# Reshaping a nanobody interface, swap by swap

The target is a large polyvalent protein associated domain-containing protein from Bacteroidaceae, or possibly one domain of it: MKEEIITLETVKLLNAILPYRDFYQPSQSLVQKWLRETKNLHISIIRNACGYGYDICKADNGTYIADGMYKGPNDGGQWDTYEEALEAGIQEAIGLI

The starting binder is a 120-residue nanobody: QVQLQESGGGLVQAGGSLRLSCAASGSSISNDVLDWDRQAPGKQRELVATILSTGITAYADSVKGRFTISRDNAKNTVYLQMNSLKPEDTAVYYCNALRYLTKYEAIEYWGQGTQVTVSS

Predicted complex (target, then binder):
């Protein structure tokens, strides 16, 4: 099973904050892990009847930071796939650094 | 096709402020990723700030807390508010628009640059 890579838009955000990184469009899972382990940002993807949304909390204690439960393009503010919601969550998490 | 033109550069004392503008013509930049880069003499060009079409921003560590990127889609313009300027901020500042063909393919458009000089 092939992991989803981040989009060029997300690479642009990363390049602003990681001037010495050597990544070329890393996987979503690698970026998510990096955010959790080095920036204390834990991204969760939530499935409900309207689609997929995301939540961002502090990795070390679970304190709420932000969410994207109503920021998506669907009627109801969700995304159609897990990977789309995760991409948006990654983008918001990078913007919080 | 879009043309980008920077303005607002100049000479300013350390600790001062400047606001750069980048006006776009030819087509709308509302769906583009916009950034500001800078290049000091003898140095490589570096990314300073970026703003997504959604409004999410990111900044280089060297400018974080001092610079603010913003966009005004109605005026087809991107801005860089630069506060607490240091001599190290002296550079030519370029605006850039990244326009997607797909999630993994894009066209870049560059402005001609505007000089910012910060004296001590």

Residues are numbered sequentially along each chain, without an antibody scheme. All structures and binding outcomes here come from computation rather than experiment.

The site is mostly helical. Target Leu13 offers a hydrophobic surface to the binder's CDR2 residues Thr50, Leu52, Ile56 and Ala58. Beside it, target Lys12 forms salt bridges with binder Asp35 and Glu108, while CDR3 runs along the target from Glu4 to Glu9. Each round challenges the incumbent, the best design so far, which stays unless it is beaten.

Round 1. In silico, the A58I+Y100E variant's affinity falls far below the incumbent's. Binder Ala58 rests on target Leu13, while Tyr100 in CDR3 lies against target Leu8 and Glu9 and hydrogen-bonds to the latter's backbone. The variant has no reliable bound model. Crowding at 58 or repulsion from target Glu9 could be responsible, but the swaps cannot be separated.

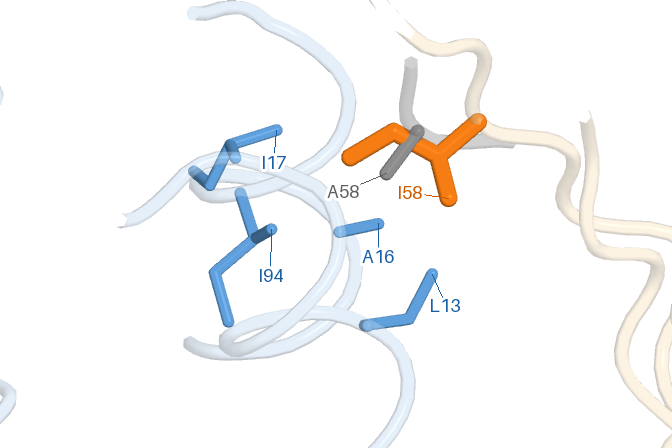
Binder A58I (old side chain gray, new orange) is shown with target Leu13, Ala16, Ile17 and Ile94 in blue. In every panel, a dashed line is a polar contact in that particular model; some don't hold up in repeat predictions, and the text doesn't count them.

Round 2. The D35H+A58P pair sharply reduces predicted affinity. Histidine removes the CDR1 charge that pairs with target Lys12, and proline may distort the CDR2 backbone beside target Leu13. The complex becomes too uncertain to show which matters.

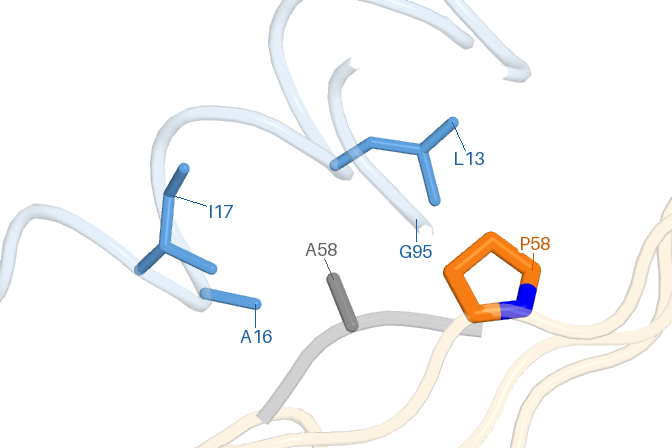
Binder A58P is shown with target Leu13, Ala16, Ile17 and Gly95.

Round 3. Variant I56F brings a large predicted affinity loss. Isoleucine here in CDR2 nestles against target Leu13, Gln91 and Glu92, whereas the phenylalanine variant cannot be placed with confidence. Both residues are hydrophobic, so shape is the likely problem.

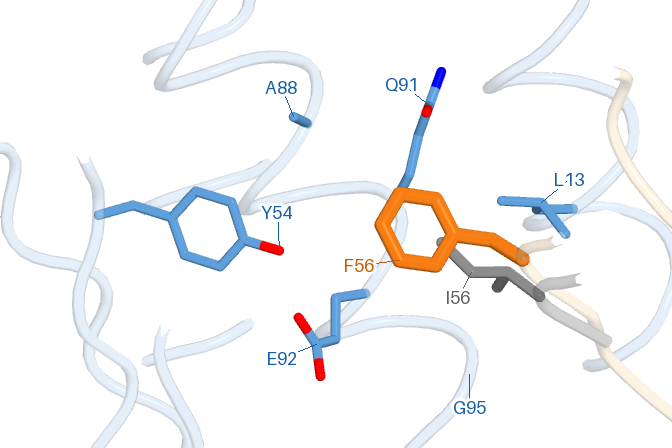
Binder I56F is shown with target residues including Leu13, Gln91 and Glu92.

Round 4. With Y104F, the binder is predicted to grip about as well as before. The CDR3 ring still lies against target Ile5 and Thr7 but loses its hydrogen bond to target Glu4. That bond apparently adds little, perhaps because water can replace it.

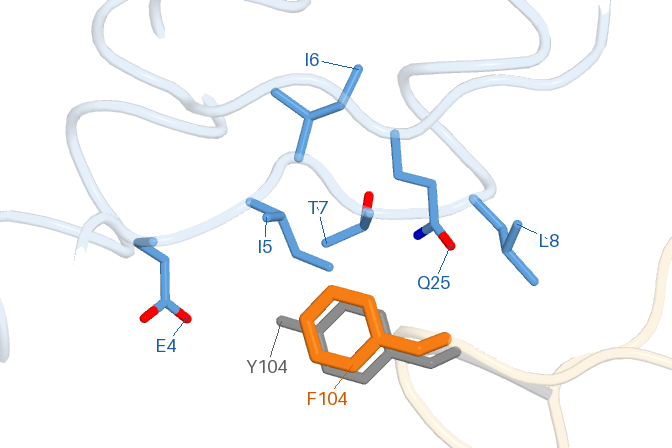
Binder Y104F is shown with target Glu4 through Leu8, and Gln25.

Round 5. For Y59F, modelled binding holds steady. Either ring at this CDR2 position only grazes target Ala16 and Ile17, so the hydroxyl seems dispensable. A hydrogen bond appears between binder Asn96 and target Lys12, without evident benefit.

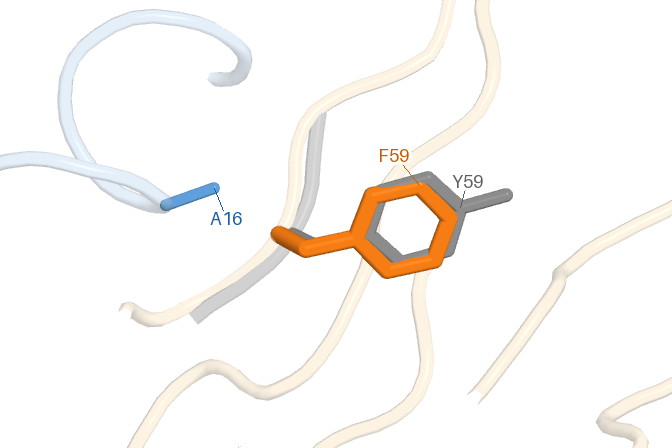
Binder Y59F is shown with target Ala16.

Round 6. When it comes to S53I+A106D, predicted binding gets much worse. Ser53 in CDR2 merely brushes target Glu9, as Ala106 in CDR3 does target Leu8, yet the variant yields no dependable complex. Such faint contacts do not explain the drop.

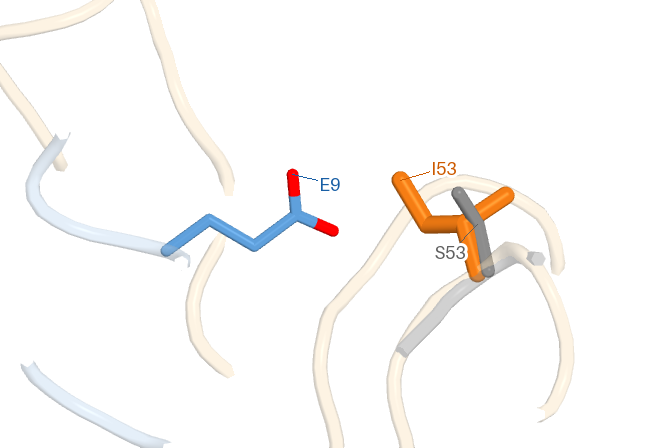
Binder S53I is shown with target Glu9.

Round 7. In silico, the affinity of A58L+N96E declines steeply. Leucine adds bulk beside target Leu13, and glutamate replaces a CDR3 asparagine on the fringe of target Lys12. Both sound complementary, but no trustworthy bound arrangement emerges. One or both larger side chains may lack room.

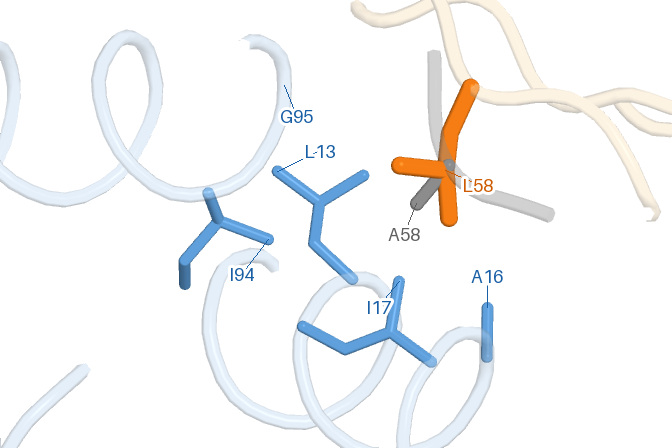
Binder A58L is shown with target Leu13, Ala16, Ile17, Ile94 and Gly95.

Round 8. The A58T swap is neutral for predicted affinity. Threonine keeps alanine's contact with target Leu13, hydrogen-bonds to its backbone and reaches target Ile17 and Ile94. However, binder Ala60 loses its backbone hydrogen bond with target Ala16, and binder Leu98 leaves target Lys12. The gains and losses seem to cancel.

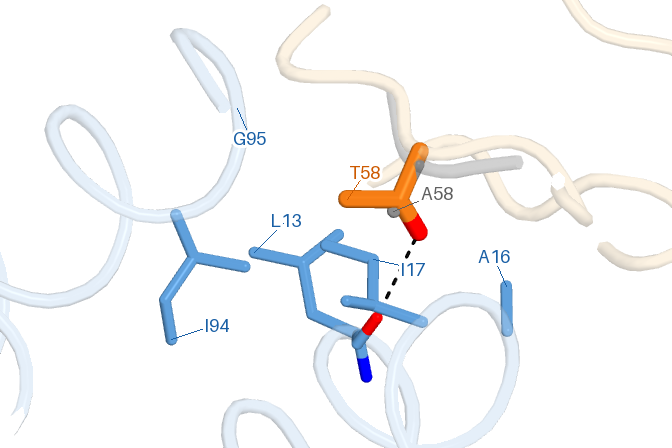
Binder A58T is shown with target Leu13, Ala16, Ile17, Ile94 and Gly95.

Round 9. Variant L52T+Y100T brings a predicted affinity gain and becomes the incumbent. In CDR2, Thr52 keeps leucine's contacts with target Glu9 and Leu13 but misses Gln91. In CDR3, Thr100 gives up tyrosine's hold on target Leu8 and Glu9 and finds no lasting partner. Elsewhere, binder Asp37 forms a salt bridge with target Arg21, binder Ser53 hydrogen-bonds to target Glu9, and binder Leu98 meets target Leu8. Shedding bulk may let the surfaces settle together differently.

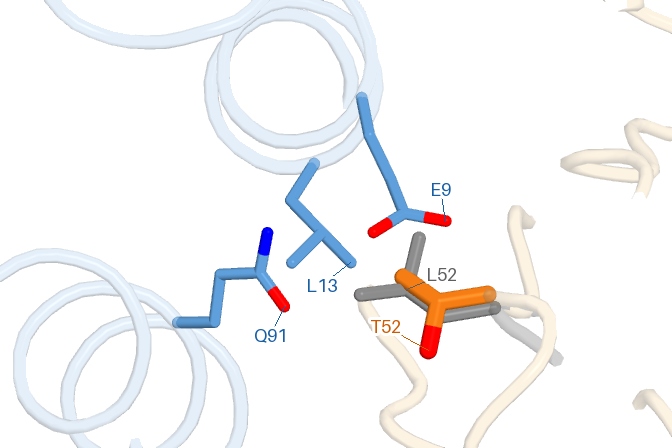
Binder L52T is shown with target Glu9, Leu13 and Gln91.

Round 10. With E108D, the expected grip is about the same. The shorter CDR3 acid scarcely reaches target Lys12, losing that salt bridge, and the new links to target Arg21 and Glu9 also vanish. These polar contacts appear to contribute little overall.

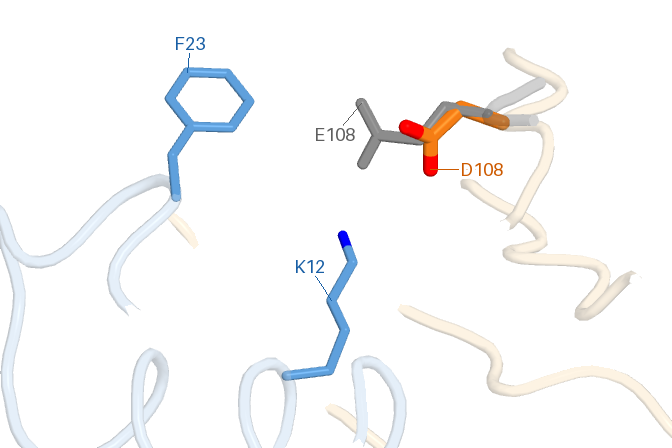
Binder E108D is shown with target Lys12 and Phe23.

Round 11. For L98I, computed binding deteriorates. Leucine here in CDR3 spans target Leu8, Lys12 and Phe23, while isoleucine keeps only Lys12. That lysine also loses its packing with binder Val33 and its salt bridge with binder Asp35, and the bridge to target Arg21 breaks. Branching closer to the backbone probably disturbs the surrounding fit.

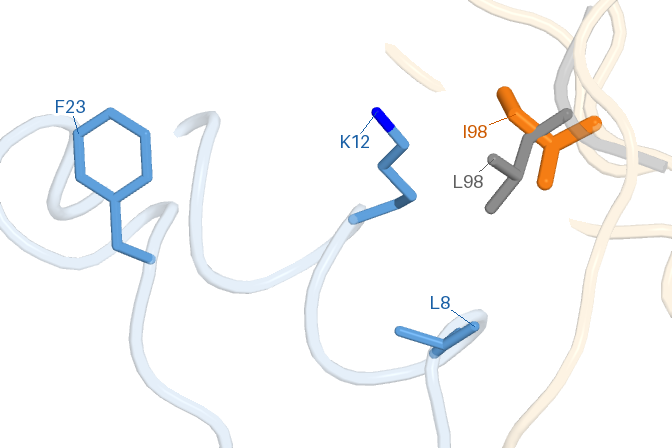
Binder L98I is shown with target Leu8, Lys12 and Phe23.

Round 12. When it comes to T52L, predicted binding gets better, giving a new incumbent. The restored leucine reaches target Gln91 as well as Glu9 and Leu13. Binder Thr100 now meets target Glu9, and binder Tyr104 meets target Thr7. This packing seems to outweigh the lost polar links from binder Asp37, Ser53 and Lys103 to target Arg21, Glu9 and Glu4, respectively. Only Y100T now separates the incumbent from the start, which isolates it as the helpful swap of round 9.

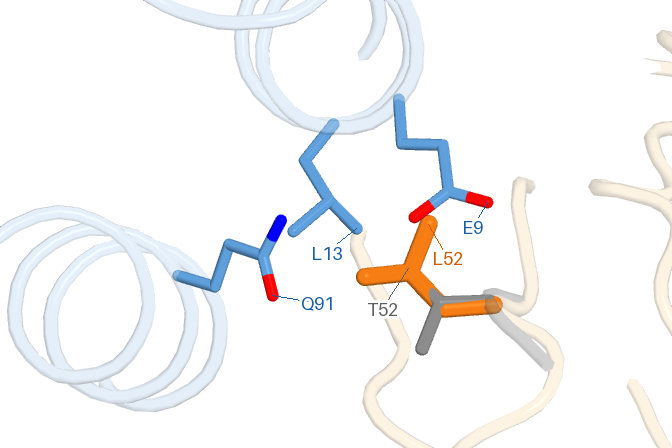
Binder T52L is shown with target Glu9, Leu13 and Gln91.

Round 13. In silico, the affinity of T57L+K103T declines. Position 57 in CDR2 only skims target Leu13 and Gly95 with either residue. In CDR3, Thr103 still touches target Thr7 but lacks the backbone hydrogen bond that lysine makes with target Leu8. That loss is a plausible cause, though neither swap is tested alone.

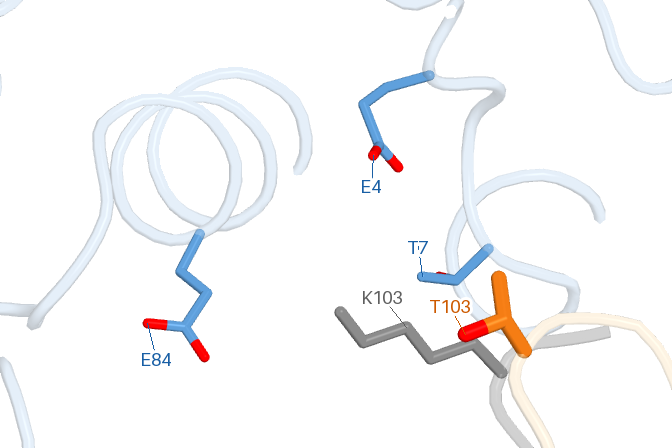
Binder K103T is shown with target Glu4, Thr7 and Glu84.

Round 14. The T50Q+A58V pair greatly reduces predicted affinity. Both original CDR2 residues sit against target Leu13, and enlarging them together may overcrowd it. There is no credible bound model to confirm this.

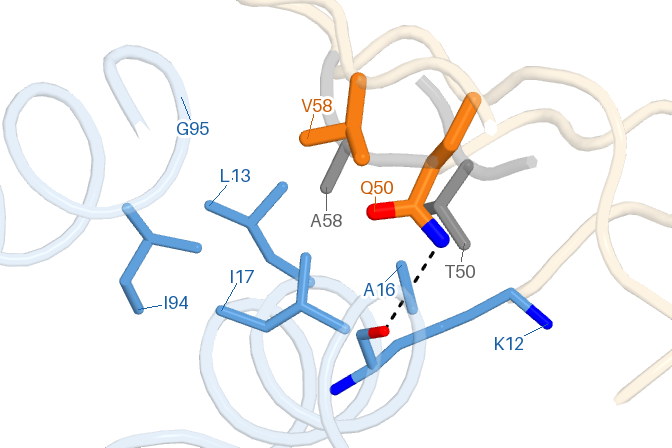
Binder T50Q+A58V is shown with target residues including Lys12, Leu13, Ala16 and Ile17.

Round 15. Variant I56L brings a large predicted affinity loss. Leucine keeps isoleucine's contact with target Gln91 but loses target Leu13. The two are isomers, so this supports the inference from round 3 that shape matters here.

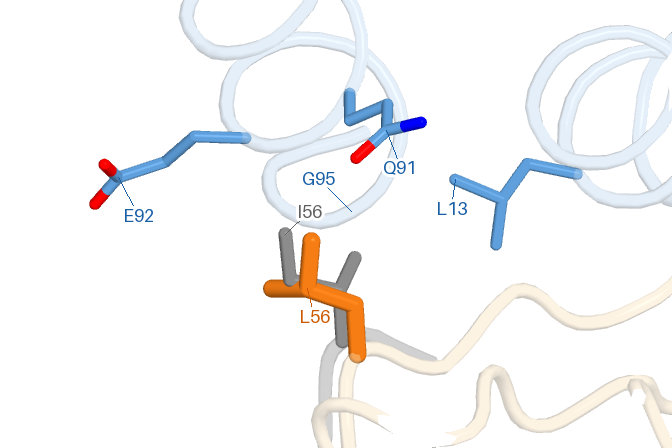
Binder I56L is shown with target Leu13, Gln91, Glu92 and Gly95.

Round 16. With L52R, the binder is expected to grip far worse. Leucine's packing against target Glu9, Leu13 and Gln91 gives way to an uncertain complex. Arginine could in principle pair with the glutamate, but a long, charged side chain probably fits poorly against target Leu13.

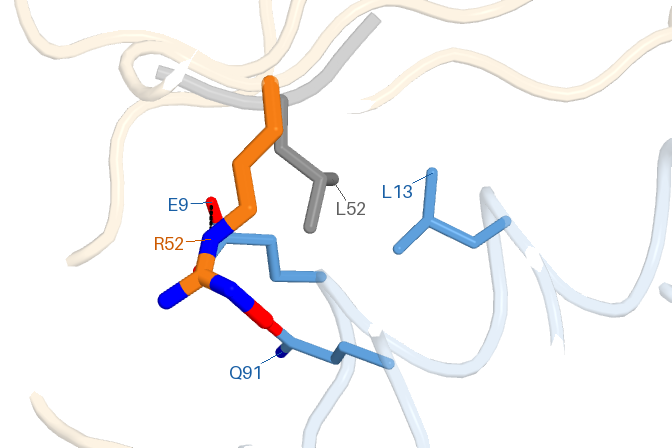
Binder L52R is shown with target Glu9, Leu13 and Gln91.

Round 17. For L52P, modelled binding deteriorates severely. Proline retains target Leu13 but loses Glu9 and Gln91. Its short reach and constrained backbone are both likely liabilities.

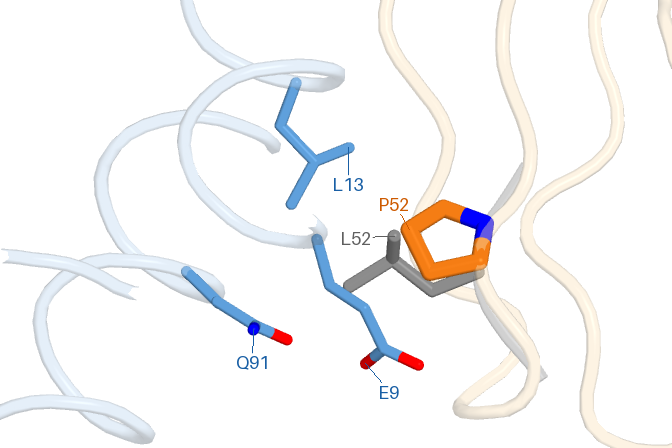
Binder L52P is shown with target Glu9, Leu13 and Gln91.

Round 18. When it comes to D35S, predicted binding gets better, and the swap joins Y100T in the incumbent. Serine in CDR1 gives up aspartate's salt bridge and hardly contacts target Lys12. In exchange, binder Thr50 hydrogen-bonds to that lysine's backbone and binder Ala58 reaches target Ile17. A smaller, neutral residue may let CDR2 seat more closely.

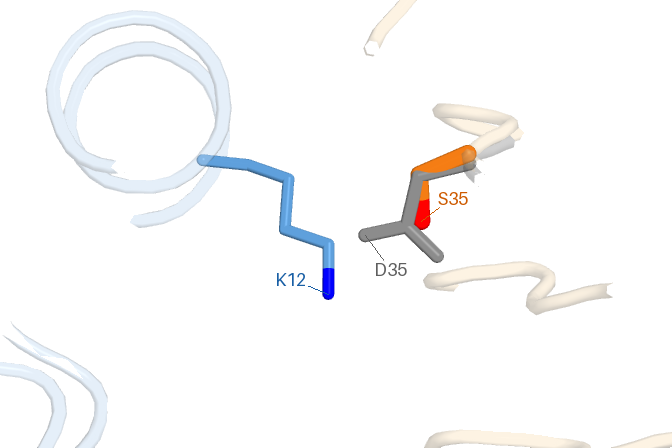
Binder D35S is shown with target Lys12.

Round 19. In silico, the V33M variant's affinity is on par with the incumbent's. Methionine in CDR1 adds target Leu13 to valine's contacts with Glu9 and Lys12. Binder Ser35 and framework Leu47 engage target Lys12, and binder Leu98 reaches target Glu9. However, Leu47 leaves target Asn15, and binder Thr50 loses its hydrogen bond and packing with target Lys12. The trade looks even, and valine stays.

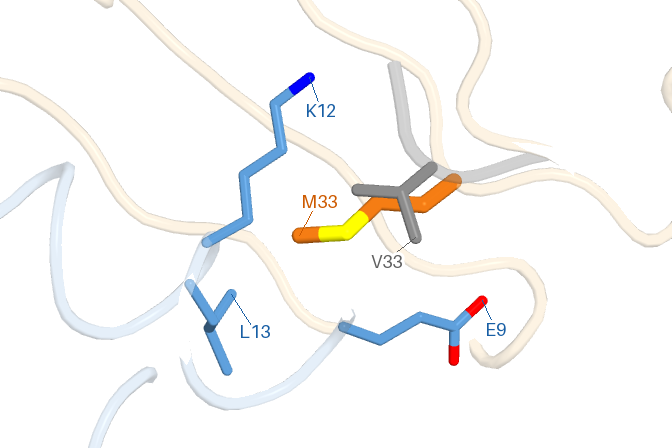
Binder V33M is shown with target Glu9, Lys12 and Leu13.

The best design overall carries D35S+Y100T, has a confidently modelled interface and is predicted to bind far better than the start: QVQLQESGGGLVQAGGSLRLSCAASGSSISNDVLSWDRQAPGKQRELVATILSTGITAYADSVKGRFTISRDNAKNTVYLQMNSLKPEDTAVYYCNALRTLTKYEAIEYWGQGTQVTVSS

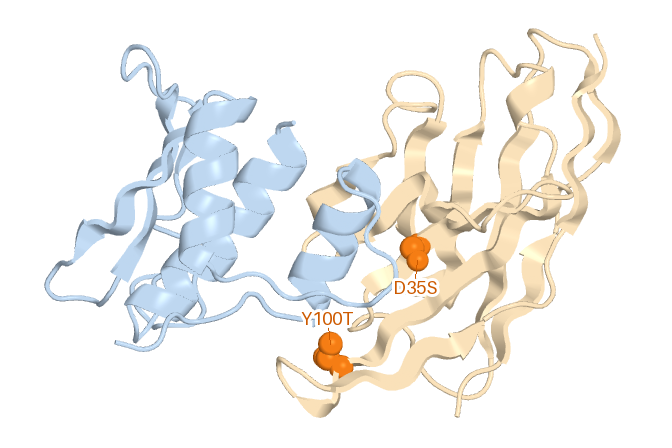
The final complex is shown with the target pale blue, the binder pale orange and the side chains of D35S+Y100T as orange spheres.

The predictions favor a closely fitted hydrophobic patch around target Leu13 and Gln91, with leucine at binder position 52 and isoleucine at 56. Small residues complete it: threonine at 50, and alanine or threonine at 58. Around target Leu8, Glu9 and Lys12, they favor leucine at binder position 98, serine over aspartate at 35 and threonine over tyrosine at 100, while 33 accepts valine or methionine. The backbone hydrogen bond from binder Lys103 to target Leu8 looks worth keeping, whereas the binder's Tyr104 hydroxyl and Glu108 salt bridge seem optional.

The predictions argue against reshaping binder Ile56 or Leu98, even conservatively, and against arginine or proline at 52. Larger hydrophobic residues or proline at 58 are suspect, though they appear only in paired swaps. On this target, a good fit seems to matter more than an extra salt bridge or hydrogen bond.